# Design review: a minibinder for an IS200/IS605 family transposase

The target is an IS200/IS605 family transposase from Bacteroidota.

Target sequence: MAQSLAQVYLHSIFSTKYRQNLITPEVEAPLYGYIGGVIKNIGGTPLEINGMPDHIHILSTLPRTITIAKYLEEIKKSSSKWIKTQGAPFENFAWQGGYATFSVSSSKVEVVAKYIRNQKEHHKRLTFQQEVIKFLEEYNVEYNEQYLWD

Starting binder: MKSELFIKNGNIVLVIYKDGKRIWRFDFDRKTKILLVKSLNGMAEIGKGPDFTDDQMYKLLDEFREAVYEYYSR

Nothing here is measured in a lab: the structures are computed, and each effect is called from a prediction model's assessment of the interface.

## 1. A67E

In the binder's helix, A67 rests against target Q129 and Q130. The candidate ranks worse than the starting design, which remains the reference. E67 adds a hydrogen bond to target Q130, but binder E70 loses its own, and binder N41 loses its backbone bond to target E142. The new bond may merely replace an existing one.

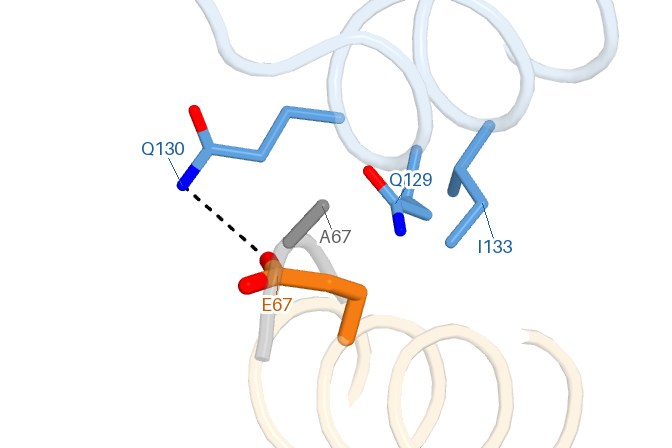
A67E beside target Q129, Q130 and I133, with the old side chain gray, the new one orange and target residues blue. Dashes in these pictures mark polar contacts in a single prediction; a bond that most other predictions lack is treated as absent in the text.

## 2. G42S/K48Y/E70L

Binder loop residue G42 grazes target L136 and N140, K48 in another loop brushes target G98, and helical E70 hydrogen-bonds to target Q130. Predicted affinity decreases sharply. S42 bonds to the backbone of target L136, Y48 gains nothing, and L70 cannot hydrogen-bond through its side chain. Binder N41 again loses its backbone bond. Any of the mutations could be responsible.

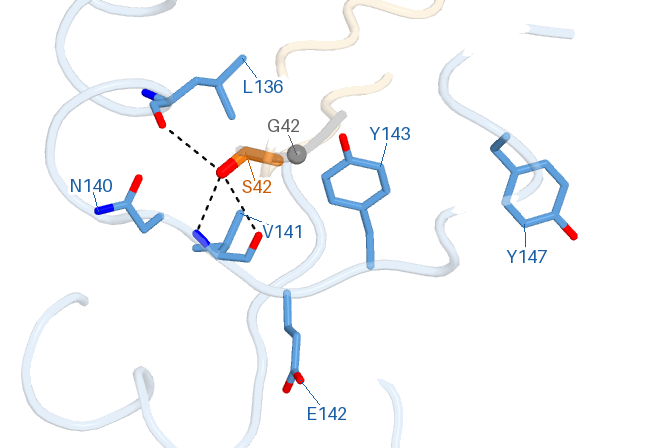
G42S with target L136, N140, V141 and E142.

## 3. M43F/A67E/Y71R

M43, on the binder's fifth strand, only skims the target around S103. In the helix, A67 touches target Q129 and Q130, while Y71 lies against target I133, K134 and E137 and hydrogen-bonds to E138.

This candidate scores above the reference and replaces it, carrying all three mutations forward. F43 packs against target L10 and S103 and forms backbone bonds with S103. E67 bonds to target Q130, and R71 forms a salt bridge with target E137. Since A67E ranks worse alone, the gain plausibly comes from better strand pairing or the charge pair, though neither is isolated.

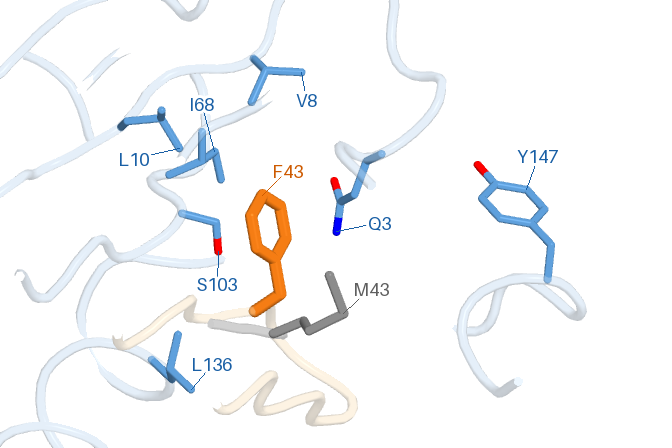
M43F among target V8, L10, I68 and S103.

## 4. R22Q/W24Y/Q56D/F64L

On the binder's third strand, R22 grazes target W149 and W24 covers target I133, L136 and E137. In the helix, Q56 has no stable target contact, and F64 meets target F128, Q129 and V132.

Predicted affinity increases, making this the reference. Y24 restores a hydrogen bond to target E137 that W24 loses in candidate 3. L64 touches target Q129, V132 and I133, while Q22 and D56 make no lasting contact. The smaller side chains at 24 and 64 may let the binder settle against the target helix, since binder L60 now reaches target F128 and binder V68 reaches I133.

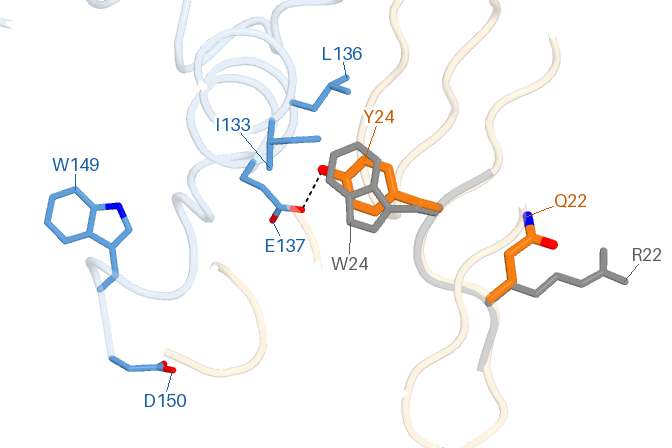
W24Y and R22Q near target I133, E137 and W149.

## 5. E45T/I46E/R71M

Binder strand residue E45 touches target I68, hydrogen-bonds to Y99 and pairs with the T101 backbone. Its neighbor I46 sits against target A100, F128 and V132. Binder R71 by now makes its salt bridge with target E138.

The set is expected to hurt badly, and no reliable binding pose emerges. Placing a carboxylate in the hydrophobic site of I46 is a likely cost, but shortening residue 45 and removing the charge at 71 could also contribute.

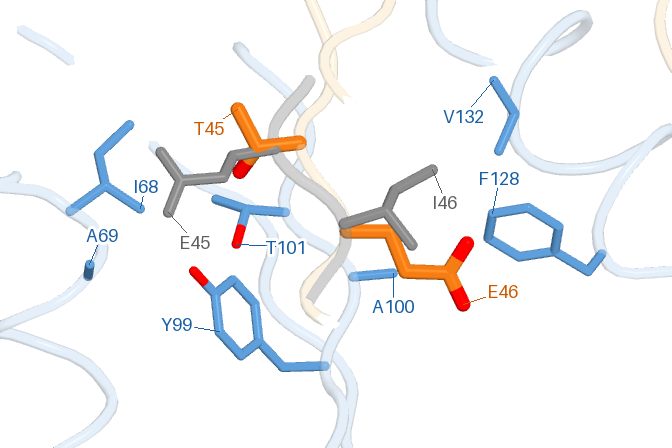
E45T and I46E with target Y99, A100, F128 and V132.

## 6. F43K/A44P/E45D/E63L

Binder F43 and E45 pair with the target strand at S103 and T101. Between them, A44 touches target F102 and L136, while helical E63 hydrogen-bonds to target Q129.

The candidate ranks far worse, and the model cannot place it with confidence. Proline may distort the pairing strand, lysine brings charge toward target L10, aspartate has less reach, and leucine gives up a hydrogen bond. Their individual effects are unknown.

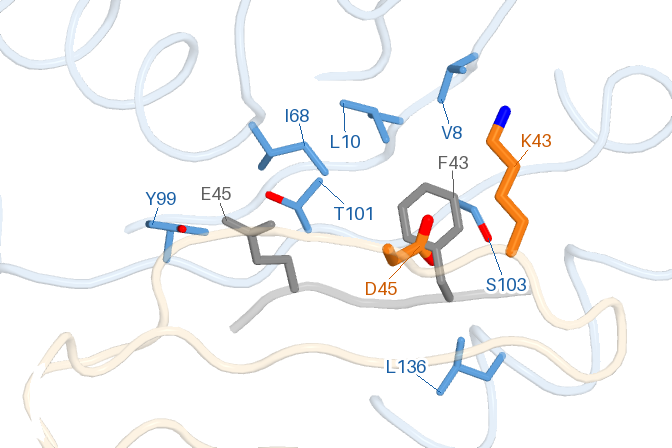
F43K and E45D, overlaid on the reference pose, near target L10, Y99, T101 and S103.

## 7. K48M

K48, in the loop after the binder's pairing strand, has no persistent target contact. Methionine is expected to help, and the candidate becomes the reference. M48 only brushes target G98. Elsewhere, binder N41 gains contact with target V141 and E142, while binder L60 leaves target Q129. The local contacts do not explain the gain.

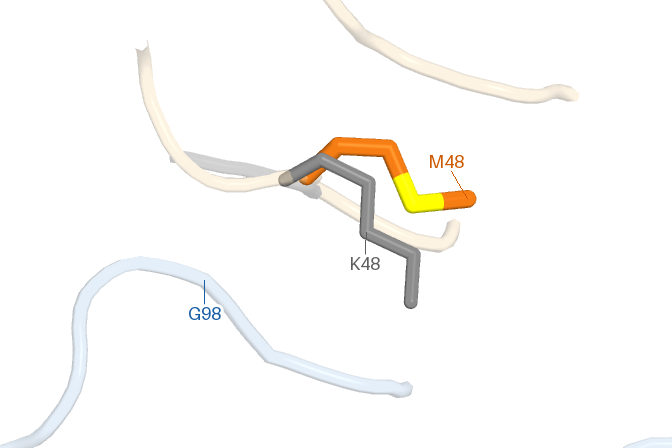
K48M next to target G98.

## 8. G42P

G42, just before the binder's pairing strand, lightly touches target S103, L136 and N140. With proline there, the design scores far below the reference. P42 presses against target S103 and Y139, but binder N41 loses target V141 and E142, and binder F43 trades target L10 for I68. The loop may need glycine's small size or backbone freedom to position both neighbors.

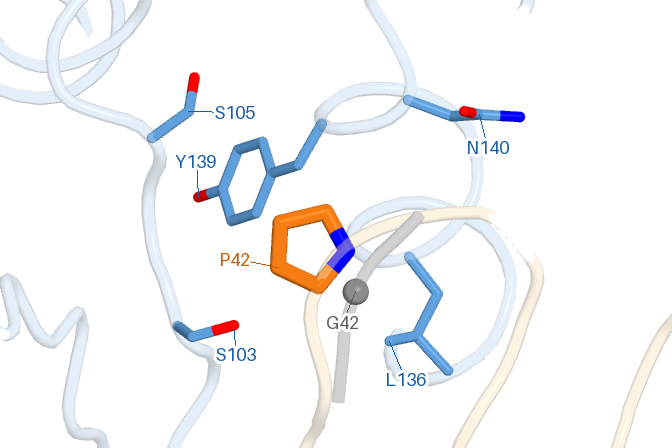
G42P with target S103, L136, Y139 and N140.

## 9. E45Q/G49Y/L60Y

Besides pairing with target T101, binder E45 hydrogen-bonds to target Y99 and the A69 backbone. Loop residue G49 skims target G97, and helical L60 contacts target F128.

Predicted affinity falls steeply, with no trustworthy pose. Glutamine may be a weaker acceptor for the bonds of E45, and either tyrosine could crowd the interface. The candidate cannot distinguish these explanations.

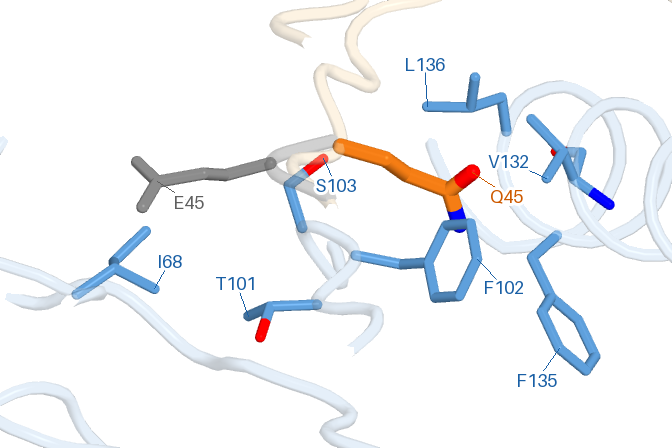
E45Q, overlaid on the reference pose, with target I68, T101, F102 and S103.

## 10. G42D

The mutation is again at the binder's loop glycine, which lies close to target S103, L136 and N140. Aspartate ranks far worse. D42 touches target Y139, and binder N41 and F43 lose the same contacts as with proline. Such different side chains causing the same disruption suggests that losing glycine is itself the problem, consistent with candidate 2.

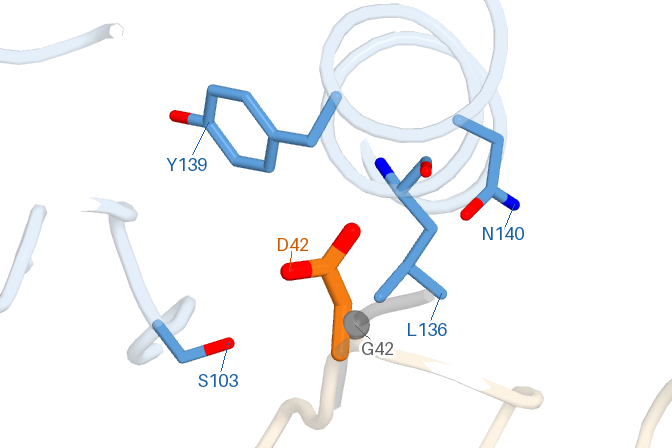
G42D near target S103, L136, Y139 and N140.

## 11. Y24K/F43H/L60I/E63L

Binder Y24 lies against target I133 and bonds to E137, and F43 meets target L10 and S103. In the helix, L60 and E63 touch target F128 and Q129, respectively.

The combination scores far below the reference and yields no dependable pose. Replacing both aromatic residues with more polar ones probably weakens packing, although the helix mutations may share the blame.

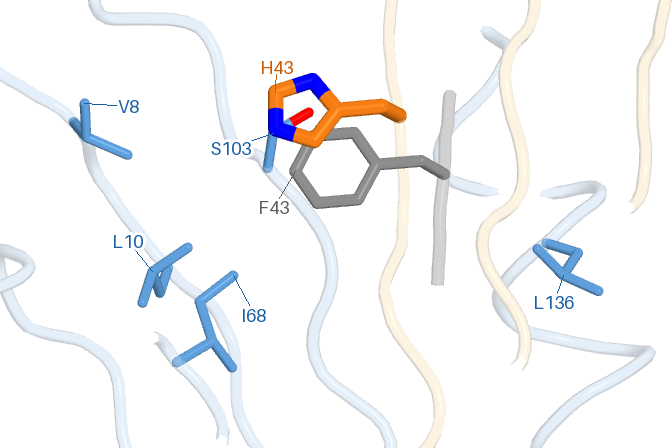
F43H among target V8, L10, I68 and S103.

## 12. G47H

G47, at the end of the binder's pairing strand, makes a backbone hydrogen bond with target Y99. Histidine is expected to hurt. H47 keeps that bond and adds packing against target G98 and Y99. However, binder E45 loses its bond to target A69, and binder N41 loses target V141 and E142. Accommodating the ring may nudge the strand enough to outweigh the added contact.

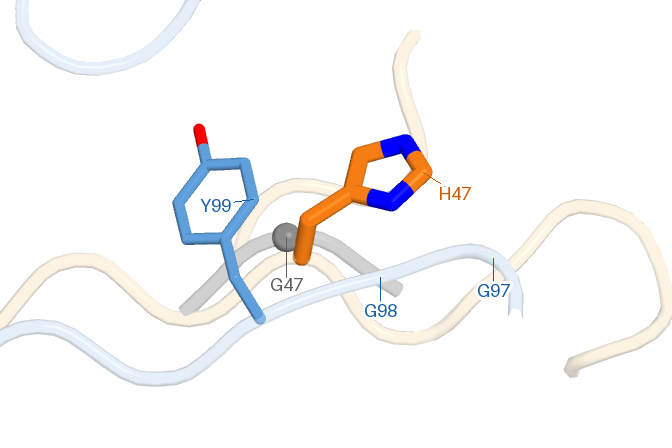
G47H beside target G97, G98 and Y99.

## 13. F26Q/N41D/I46A/E67Q

Binder strand residue F26 grazes target I133, and loop residue N41 lies along target N140, V141 and E142. I46 contacts target A100 and F128, while helical E67 touches target Q130 and I133.

Predicted affinity decreases greatly, and the binder's placement becomes uncertain. Alanine could leave a cavity at 46, D41 could repel target E142, and Q26 might weaken the binder's own fold. None is tested alone.

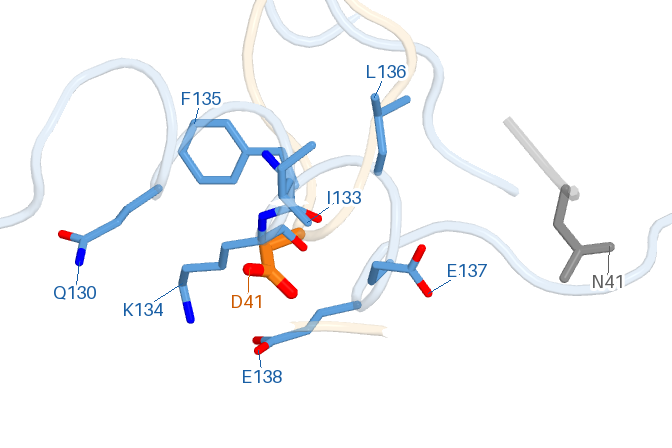
N41D, overlaid on the reference pose, with target I133, L136, E137 and E138.

## 14. F43Y

Binder F43 packs against target L10 and S103 while bonding to S103 through its backbone. Tyrosine ranks worse. Y43 retains the S103 interactions but no longer packs against target L10, and binder N41 loses target V141 and E142. The added hydroxyl appears to suit this hydrophobic spot poorly, even with strand pairing intact.

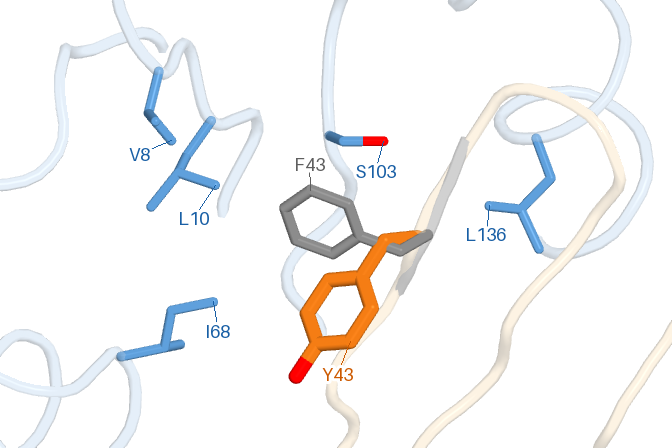
F43Y near target V8, L10, I68 and S103.

## 15. F43I/E63D/E67H/Y72D

Binder F43 contacts target L10 and S103. Along the helix, E63 touches target Q129, E67 meets Q130 and I133, and Y72 hydrogen-bonds to E137.

This candidate scores far below the reference, and its pose shifts. I43 keeps only the backbone bonds, D63 and D72 have no stable target contacts, and H67 retains only target I133. Binder Y24 also loses target I133 and E137. Repulsion between D72 and target E137 may compound the lost packing.

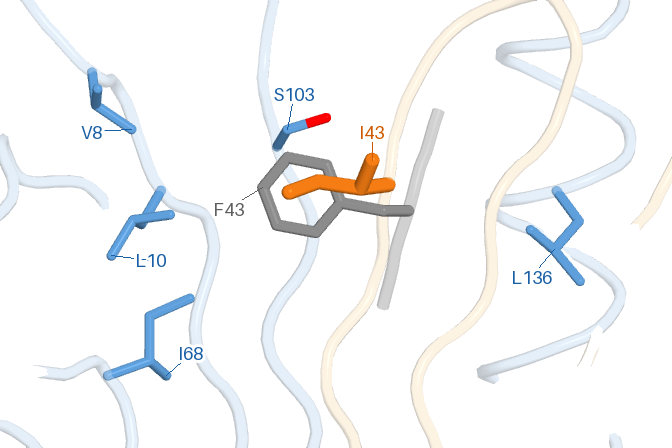
F43I with target V8, L10, I68 and S103.

## 16. Y24H/M48Q/E63Q

Binder Y24 covers target I133 and bonds to E137, M48 brushes target G98, and E63 rests on target Q129. Predicted affinity decreases. H24 keeps the E137 bond but trades target I133 for L136, Q48 still grazes target G98, and Q63 gains a hydrogen bond to target Q129. Binder A44 loses target L136, and binder N41 loses V141 and E142. The lost packing may outweigh the polar gain, though no mutation is isolated.

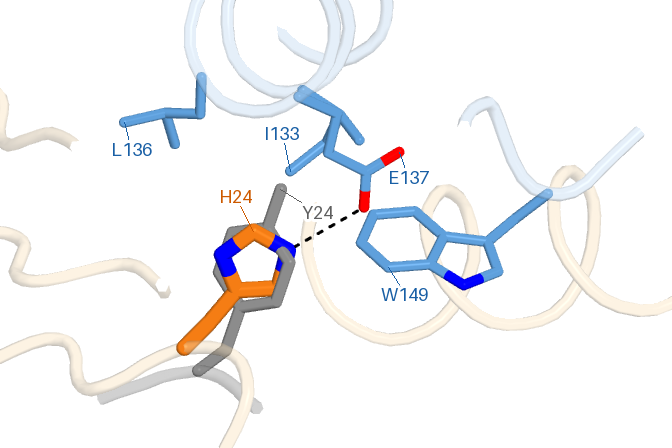
Y24H beside target I133, L136, E137 and W149.

## The final design and what the target favors

Candidate 7 is the best overall, ranking far better than the start with a confidently predicted interface. It carries R22Q/W24Y/M43F/K48M/Q56D/F64L/A67E/Y71R.

Final binder: MKSELFIKNGNIVLVIYKDGKQIYRFDFDRKTKILLVKSLNGFAEIGMGPDFTDDDMYKLLDELREEVYERYSR

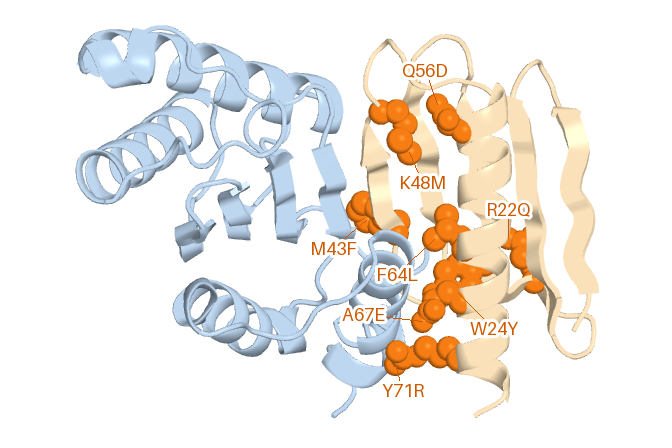
The final complex, with the target pale blue, the binder pale orange and side chains that differ from the start as orange spheres.

The predictions favor a binder that pairs residues 43, 45 and 47 with the target strand at S103, T101 and Y99. Phenylalanine suits 43, reaching target L10 where tyrosine does not. Small A44 fits against target F102 and L136, E45 supplies hydrogen bonds, and hydrophobic I46 meets target A100 and F128. Changes at 44 to 46 appear only in poorly ranked combinations, so those preferences are less certain.

Against the target helix, the favored design places aliphatic L60, L64 and V68 over target F128, V132 and I133. Binder Y24 and Y72 donate hydrogen bonds to target E137, and R71 offers a positive charge to E138. In the binder's loops, methionine is preferred to lysine at 48, and N41 lies along target N140 to E142, a contact that often recedes in lower-ranked candidates.

The predictions argue most clearly against replacing binder G42, and also against histidine at 47 and tyrosine at 43. More tentatively, they disfavor proline in the pairing strand, charge at 43 or 46, and added contacts that come at the expense of existing ones.